Covering a patch of protein that is both greasy and charged poses a chemical problem: the hydrocarbon has to be buried without leaving the charges stranded. The site on this bacterial homolog of the co-chaperone HscB was such a patch, with leucine, methionine and phenylalanine set among charged side chains and a polar loop. Every structure and outcome here came from prediction, and none from experiment.

Target sequence: MLDFSKNYFELFDLPLGFTVDAKRLAERYRALQAVTHPDRFAVAAEDEKRLSLEASTQVNEAYRTLKDPLARAKYLLELHTGDPGTDSETSKDGAFLMEQMELRETLAEAQTSPNPRAAVATVLTHLAEQSVALDKELAGLFAAPSPASLDAARELVRKLQFLDKCRRDAEELDAAIEGHY

The starting design, a 72-residue minibinder: RRLTRLLRRFLRFLRFVRPFTPRDDWRDWFRWLLEKNGIELTAEDLDRYFELFEEAVDSDDDDLDDEELDEF

The two are predicted to dock like this:
């Protein structure tokens, strides 16, 4: 029976932080799945079946949260502060958002470009580079959490949300271009 | 630089981010955008122009009235 008072990092026996060893996470997930899976309790008493399902559900939720960098960052913010939200003022975001406005315009004009697939690929490459840079910053901010570093992490999570939305739009456009040619 | 083109670009961007950003952030972005382009407004003028932008975003109308934008 899993200890529901443990956070997701403790559940998987992983260091608390933004950087996660993906192979280790997958190994821990499979091990916990093998112990908690409802099929192991098919002939068990009703109470044991219920606890098995609850444990399996928690293991699955913890895995989904830690596997995805954006969800992981939001979880870390919730763990340290009780609120993953990012409603703070964003005057520092002006330069970032101007850059995103320019990328969005490039994406919107891709279909009339001499090479539409290349124009979308350029946007996707830039978005990937920004995401890598923000991920590195987040790892540092969560390594030594303080009120200031957690406020900075909220700002970076909001930026990652923008990048995620823009990436999905760019991938959707790329699929549409491929489907017509 | 023509302000009208800048404001039209910003309007399209706000419509994109509207579902996932707080509107208080938009006002700060608008001020930063104007400053980046060498435009300074009084606080009263900033409020007036931003109200026009907010109304345009809420209309869901993709047609921009060039005469309204030229008033900036």
């Amino acid at each position: 029976m899993l200890d529901f008072s443990k956070n997701y990092f403790e559940l998987f026996d992983l260091p608390l932080g933004f950087t996660v060893d993906a192979k280790r996470l997958a190994e821990r997930y499979r091990a916990l799945q093998a112990v908690t899976h409802p099929d192991r309790f098919a002939v068990a008493a009703e109470d044991e079946k219920r606890l098995s399902l609850e444990a399996s559900t928690q293991v699955n939720e913890a895995y989904r949260t830690l596997k995805d960098p954006l969800a992981r960052a939001k979880y870390l913010l919730e763990l340290h502060t009780g609120d993953p939200g990012t409603d703070s003022e964003t005057s520092k975001d002006g330069a970032f958002l101007m850059e995103q406005m320019e990328l969005r315009e490039t994406l919107a004009e891709a279909q009339t470009s001499p090479n539409p697939r290349a124009a979308v690929a350029t946007v996707l490459t830039h978005l990937a580079e920004q995401s890598v840079a923000l991920d590195k910053e987040l790892a540092g901010l969560f390594a030594a959490p303080s009120p200031a570093s957690l406020d900075a992490a909220r700002e970076l999570v909001r930026k990652l949300q923008f990048l995620d939305k823009c990436r999905r739009d760019a991938e959707e456009l790329d699929a549409a271009i491929e489907g017509h040619y | 630089r023509r302000l009208t083109r800048l404001l039209r670009r910003f309007l399209r961007f706000l419509r994109f981010v509207r579902p996932f950003t707080p509107r208080d952030d938009w006002r700060d972005w608008f001020r930063w955008l104007l400053e980046k382009n060498g435009i300074e407004l009084t606080a009263e003028d900033l409020d007036r122009y931003f109200e026009l932008f907010e109304e345009a975003v809420d209309s869901d109308d993709d047609d921009l009235d060039d005469e309204e934008l030229d008033e900036f």

The binder's first helix lay across target L97, M101, R104 and E105. The loop after it met target F162 and K165, and the second helix reached from target T90 to M98. Each variant was built on the current lead, the best design up to that point, and compared with it.

## Variant 1: F10H/D25K

Binder F10 in the first helix grazed target M101, while D25 in the second hydrogen-bonded to target T90. Replacing both was predicted to be deleterious, and no reliable pose emerged. A more polar ring or the reversed charge could have been responsible.

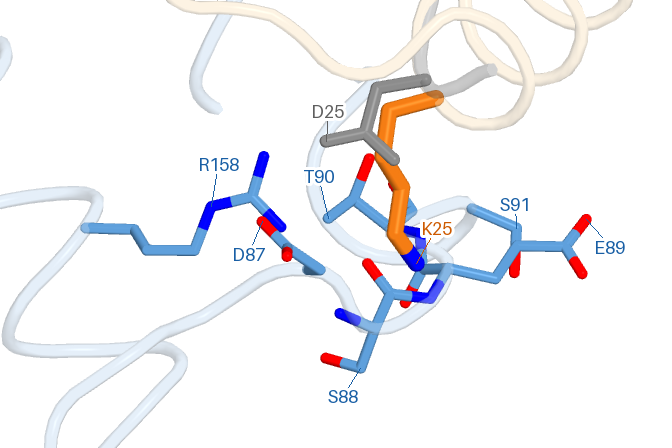
D25K laid onto the earlier pose near target S88, E89, T90 and S91, with the old side chain gray, the new one orange and target residues blue. Each close-up shows one of several predicted models, with close polar atoms joined by dashes; a bond that most other predictions lack is treated as absent in the text.

## Variant 2: K36Q

Binder K36, in the second helix, had no persistent contact with the target. With glutamine there, predicted affinity increased, and this became the current lead. Q36 had no persistent partner either, but binder F10 gained target L97, F13 gained R104, and D28 formed a salt bridge with K92. Removing a positive charge may have helped indirectly.

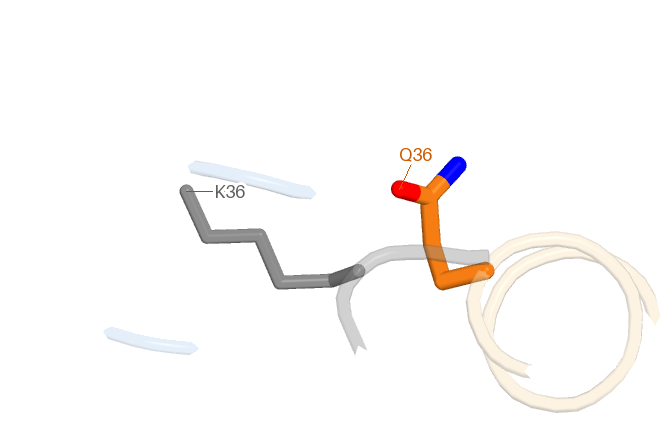
K36Q, with no target residue near enough to draw.

## Variant 3: F16G/V17T/T21V

Binder F16 rested on target R104 and D169, V17 on F162, and the loop residue T21 on T90 and F162. The calculation disfavored the triple substitution. It gave no dependable pose, so the cost could not be traced to any one change.

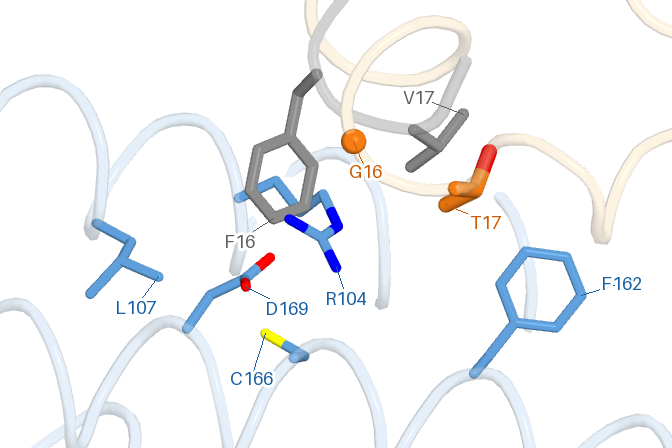
F16G and V17T beside target R104, F162 and D169.

## Variant 4: F16G

Here only F16 changed, removing the ring that lay against target R104 and D169. The substitution was predicted to be neutral, and the lead stayed. Glycine merely brushed that area and binder F10 lost L97, but F20 gained target Q161, P22 gained T90 and W29 gained F162. The ring seemed dispensable, perhaps because this charged surface offered it little hydrophobic burial.

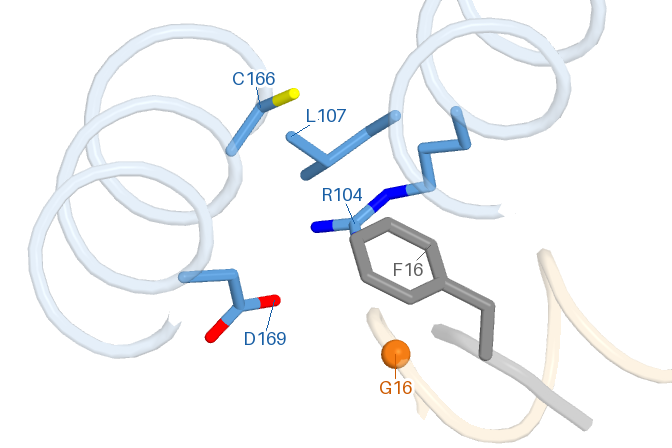
F16G beside target R104, L107 and D169.

## Variant 5: F13L/P22Q

Binder F13 sat amid target L97, Q100, M101, R104 and F162, whereas the loop residue P22 only skimmed S88 and T90. The pair brought a large predicted loss, with no trustworthy pose. Leucine may have underfilled the ring's space, though losing proline could also have loosened the loop.

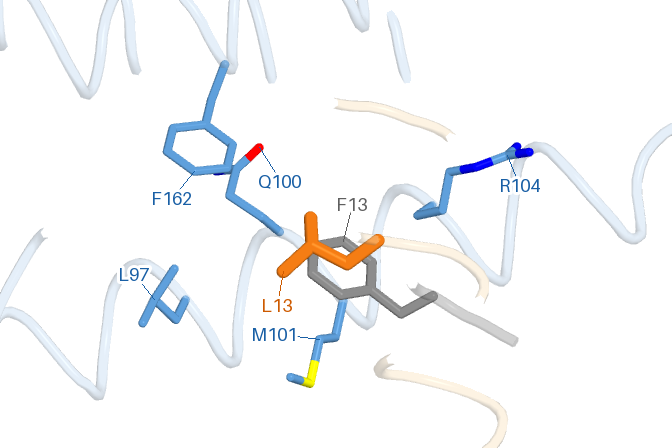
F13L among target L97, Q100, M101, R104 and F162.

## Variant 6: P19D/W29L

P19, in the binder's loop, had no regular target partner. W29, in the second helix, touched target L97 and hydrogen-bonded to the backbone of S91. Changing both was predicted to be severely damaging, and the pose became uncertain. Leucine cannot make that hydrogen bond, but trading a rigid proline for a charge was an equally plausible cause.

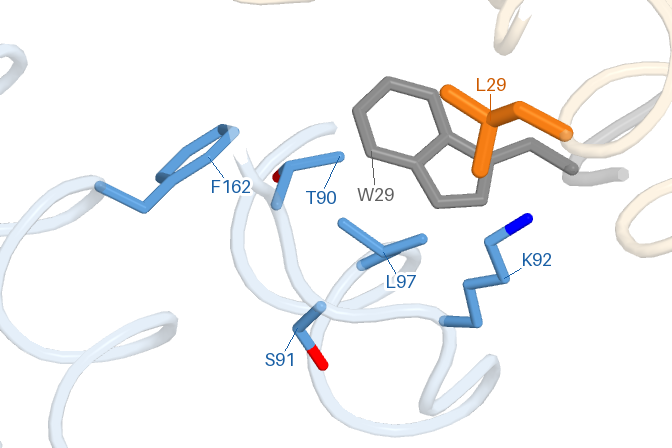
W29L near target S91, K92 and L97.

## Variant 7: F10I

In the current lead, binder F10 lay against target L97 and M101. Predicted affinity decreased with isoleucine. The new side chain only grazed M101, and the salt bridge from binder D28 to target K92 disappeared. A shorter, branched side chain probably reached this hydrophobic patch less well.

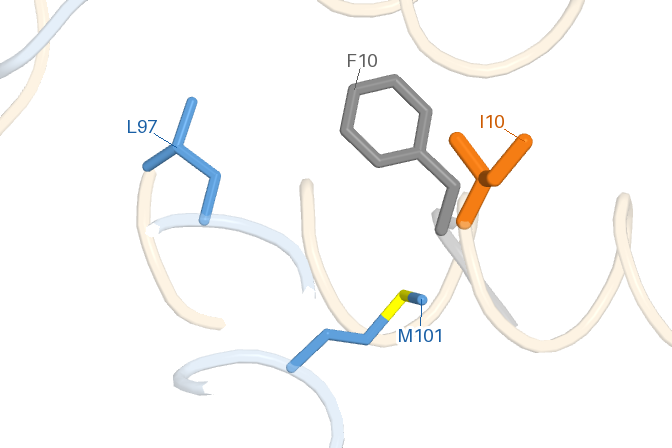
F10I next to target L97 and M101.

## Variant 8: F13M/D25W

Binder F13 filled the space between target L97, M101 and F162, and D25 bonded to both T90 and K92. The calculation strongly disfavored this pair and found no convincing pose. Flexible methionine may have been a poor substitute for a flat ring, or tryptophan too bulky beside the target loop.

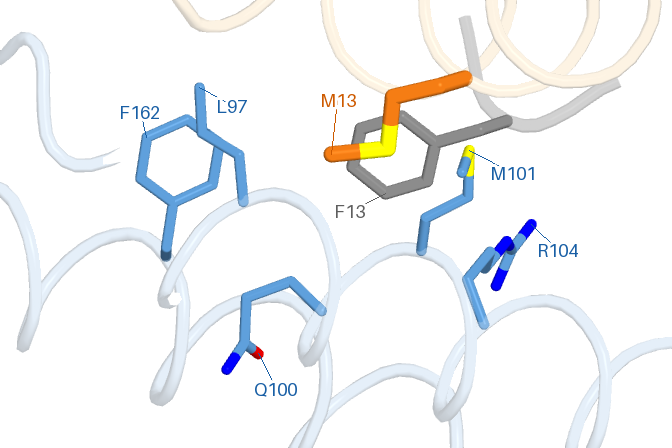
F13M among target L97, M101, R104 and F162.

## Variant 9: R1S/F16G/V17T

R1, at the binder's tip, had no lasting target contact, while F16 touched target R104 and D169 and V17 touched F162. The result was a predicted loss. The G16 backbone hydrogen-bonded to R104 and T17 still met F162, but binder F10 lost L97 and M101, and F13 lost L97, despite some gains elsewhere. With F16G neutral alone, suspicion fell on V17T, shared with variant 3, which put a hydroxyl against an aromatic ring.

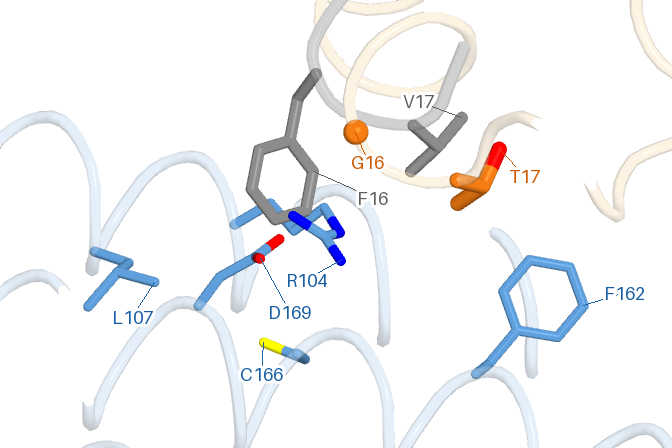
F16G and V17T near target R104, L107 and F162.

## Variant 10: R9N/F20L

Binder R9, in the first helix, formed a salt bridge with target E105. F20, in the loop, lay on F162 and K165 and hydrogen-bonded to the latter through its backbone. The substitutions were predicted to be deleterious, leaving no reliable pose. Asparagine may have been too short to reach E105, although leucine's shape could also have mattered.

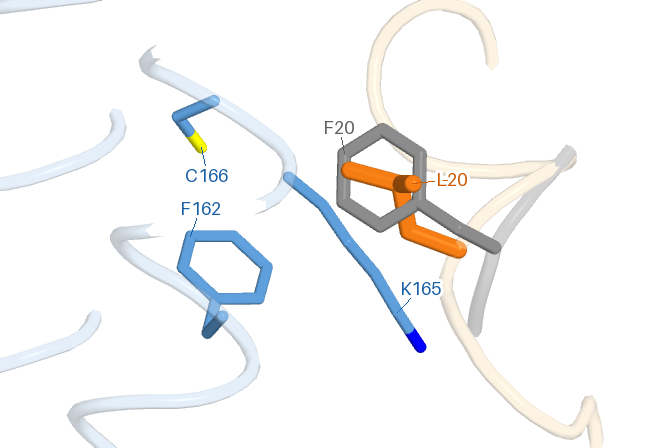
F20L laid onto the earlier pose beside target F162, K165 and C166.

## Variant 11: L6N/F13I

Binder L6 brushed target M101, a couple of helical turns from F13 and its seat among L97, M101 and F162. Predicted affinity fell sharply, and the binder could not be placed with confidence. The result again suggested a need for the ring at 13, though asparagine might also have weakened the helix.

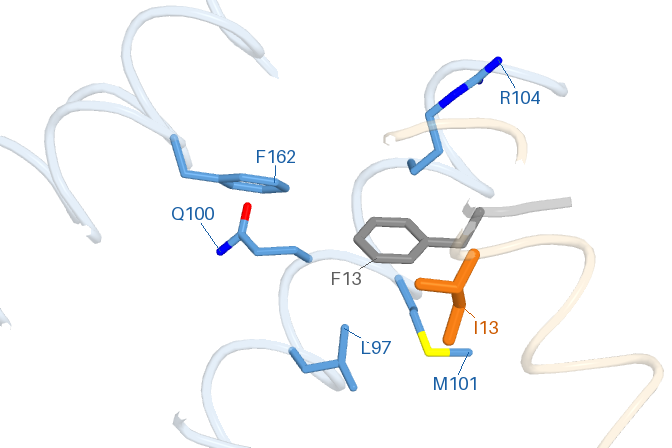
F13I laid onto the earlier pose among target L97, M101, R104 and F162.

## Variant 12: F10Y/F13H

Binder F10 and F13 both touched target L97 and M101, with F13 extending to Q100, R104 and F162. Swapping them for more polar rings was predicted to be highly damaging. No dependable pose remained. Aromatic character alone apparently did not suffice, perhaps because burying polar atoms here was costly.

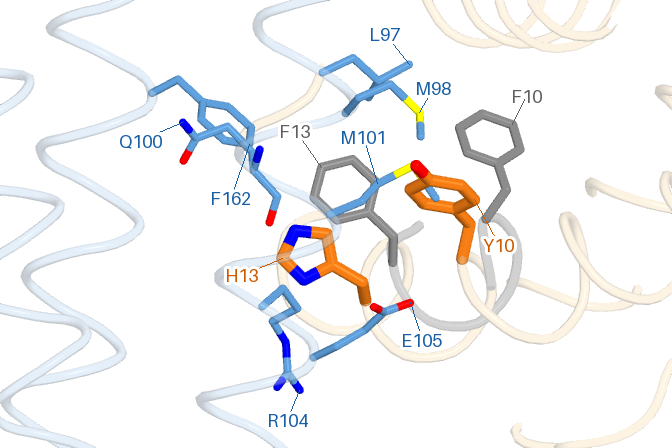
F13H and F10Y laid onto the earlier pose near target L97, M101, R104 and F162.

## Variant 13: R9M/F10Y/D25F

Binder R9 paired with target E105, F10 covered L97 and M101, and D25 bonded to T90 and K92. Together the substitutions were predicted to be tolerated, and the lead was unchanged.

The pose shifted. M9 lay along target M101, E102 and E105, Y10 just reached M101, and F25 rested on K92 and L97. Binder R12 took over the salt bridge to E105, while F16 replaced F20 on F162, and D28 and W29 lost their polar links to the target loop. New packing and a substitute charge pair may have offset the losses.

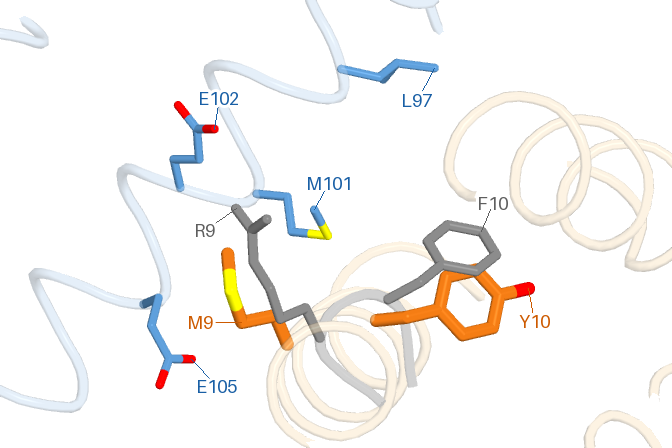
R9M and F10Y near target L97, M101, E102 and E105.

## Variant 14: F10Y/L33N

Binder F10 contacted target L97 and M101, and L33, in the second helix, lightly touched M98. The calculation disfavored this variant and offered no firm pose. Tyrosine had been tolerated in other company, so the polar asparagine beside a methionine was a reasonable, unproven suspect.

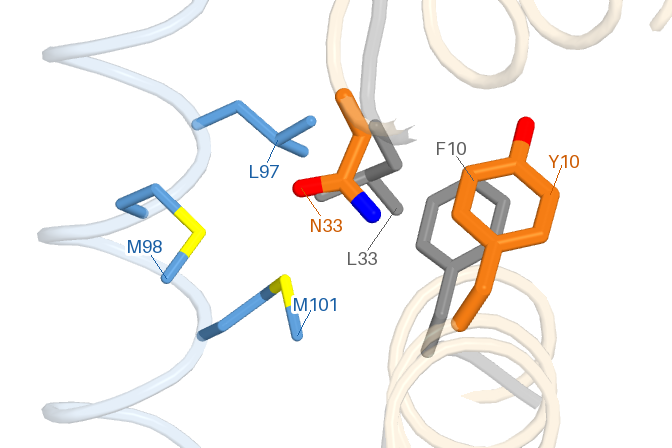
F10Y and L33N laid onto the earlier pose beside target L97, M98 and M101.

## Variant 15: F16P/F20Q

Binder F16 lay on target R104 and D169, and F20 on F162 and K165. A predicted loss followed, with the pose unresolved. Proline could have distorted the first helix, and glutamine would have offered F162 a less hydrophobic partner.

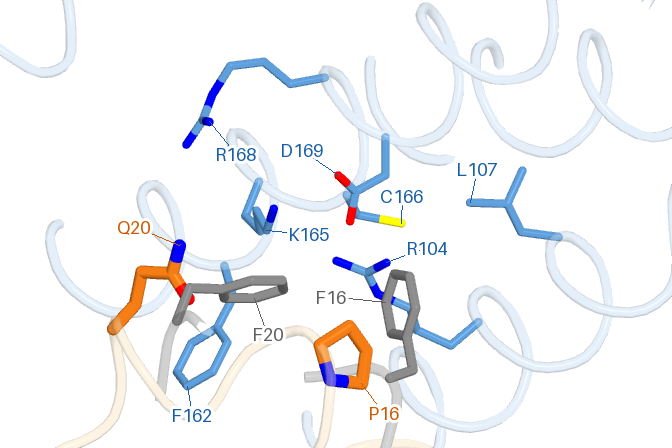
F20Q and F16P near target R104, F162, K165 and D169.

## Variant 16: D28E/W29L/W32I

In the binder's second helix, D28 paired with target K92, W29 contacted S91 and L97, and W32 covered G94 and M98. The set was predicted to be beneficial and became the current lead. E28 and I32 both leaned on K92, without the earlier salt bridge from position 28, and L29 met T90 and L97. Binder R9, F16 and F20 gained M101, K165 and Q161 respectively, while F10 lost L97.

Smaller side chains may have let the helices settle differently, though no single substitution could be credited. W29L was evidently acceptable in this setting, which made P19D the likelier problem in variant 6.

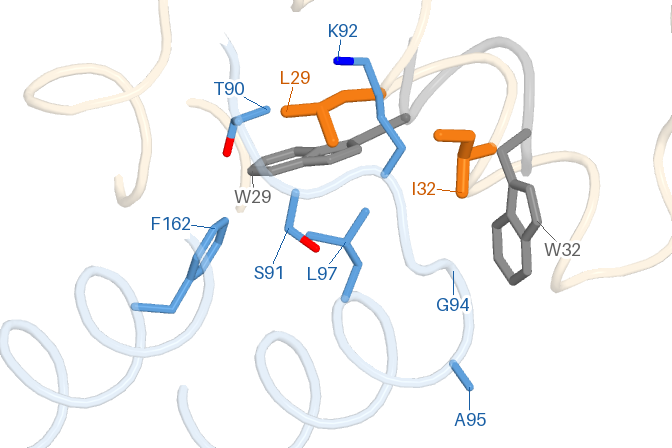
W29L and W32I near target T90, K92, G94 and L97.

## Variant 17: L3I/L52V

Neither L3, in the binder's first helix, nor L52, in its third, consistently touched the target. The pair was predicted to be advantageous and was carried forward. Both new residues also stayed off the interface, and binder L29 lost its contact with target L97. The contacts did not explain the improvement.

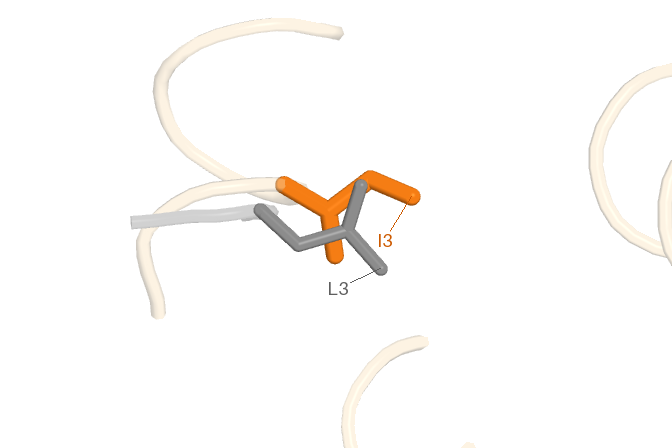
L3I, with no target residue close enough to show.

## Variant 18: F16G/F20I

By now binder F16 rested only on target R104, and F20 on Q161, F162 and K165. Replacing both rings gave a predicted gain and a new lead. The G16 backbone hydrogen-bonded to R104, and I20 kept the old ring's partners. Binder V17 gained R104, P19 gained K165, and D25 hydrogen-bonded to T90.

Less bulk may have allowed a closer approach. F16G had been neutral on an earlier lead, so the benefit could have come from isoleucine, the combination or the changed background.

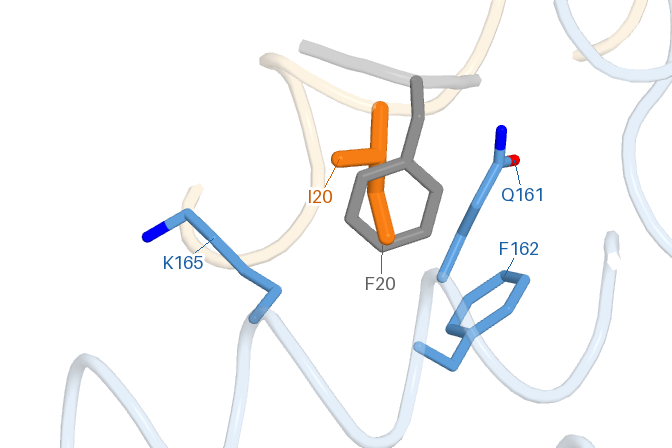
F20I against target Q161, F162 and K165.

## What the target wanted

Variant 18 was the best design overall, carrying L3I/F16G/F20I/D28E/W29L/W32I/K36Q/L52V. It had a confidently modelled interface and was strongly favored over the start by the calculation.

Final sequence: RRITRLLRRFLRFLRGVRPITPRDDWRELFRILLEQNGIELTAEDLDRYFEVFEEAVDSDDDDLDDEELDEF

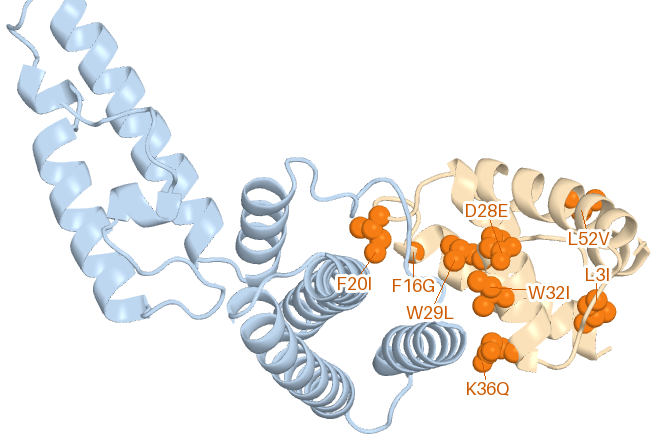
The final complex, with the target pale blue, the binder pale orange and side chains that differ from the start as orange spheres.

The predictions favored a hydrophobic center on target L97, M98, M101 and F162. Binder F13 appeared to anchor it: every variant that replaced this ring suffered a large predicted loss, although each carried a second substitution. Phenylalanine also beat isoleucine at 10. Around target F162, the favored designs had valine at 17, threonine at 21 and a hydrophobic residue at 20, where isoleucine served, while leucine and glutamine appeared only in disfavored pairs.

At the rim, binder R9 paired with target E105 and D25 with T90 and K92, though a shifted pose tolerated hydrophobic replacements. Large rings were unnecessary at 16, 29 and 32, where glycine, leucine and isoleucine served. Glutamine was preferred to lysine at 36, and in the final model it joined L33 against target M98.

The changes to avoid, as far as these mostly combined substitutions could show, were losing the ring at 13, adding polarity at 17, 20 or 33, and disturbing the backbone with proline at 16 or aspartate in place of P19.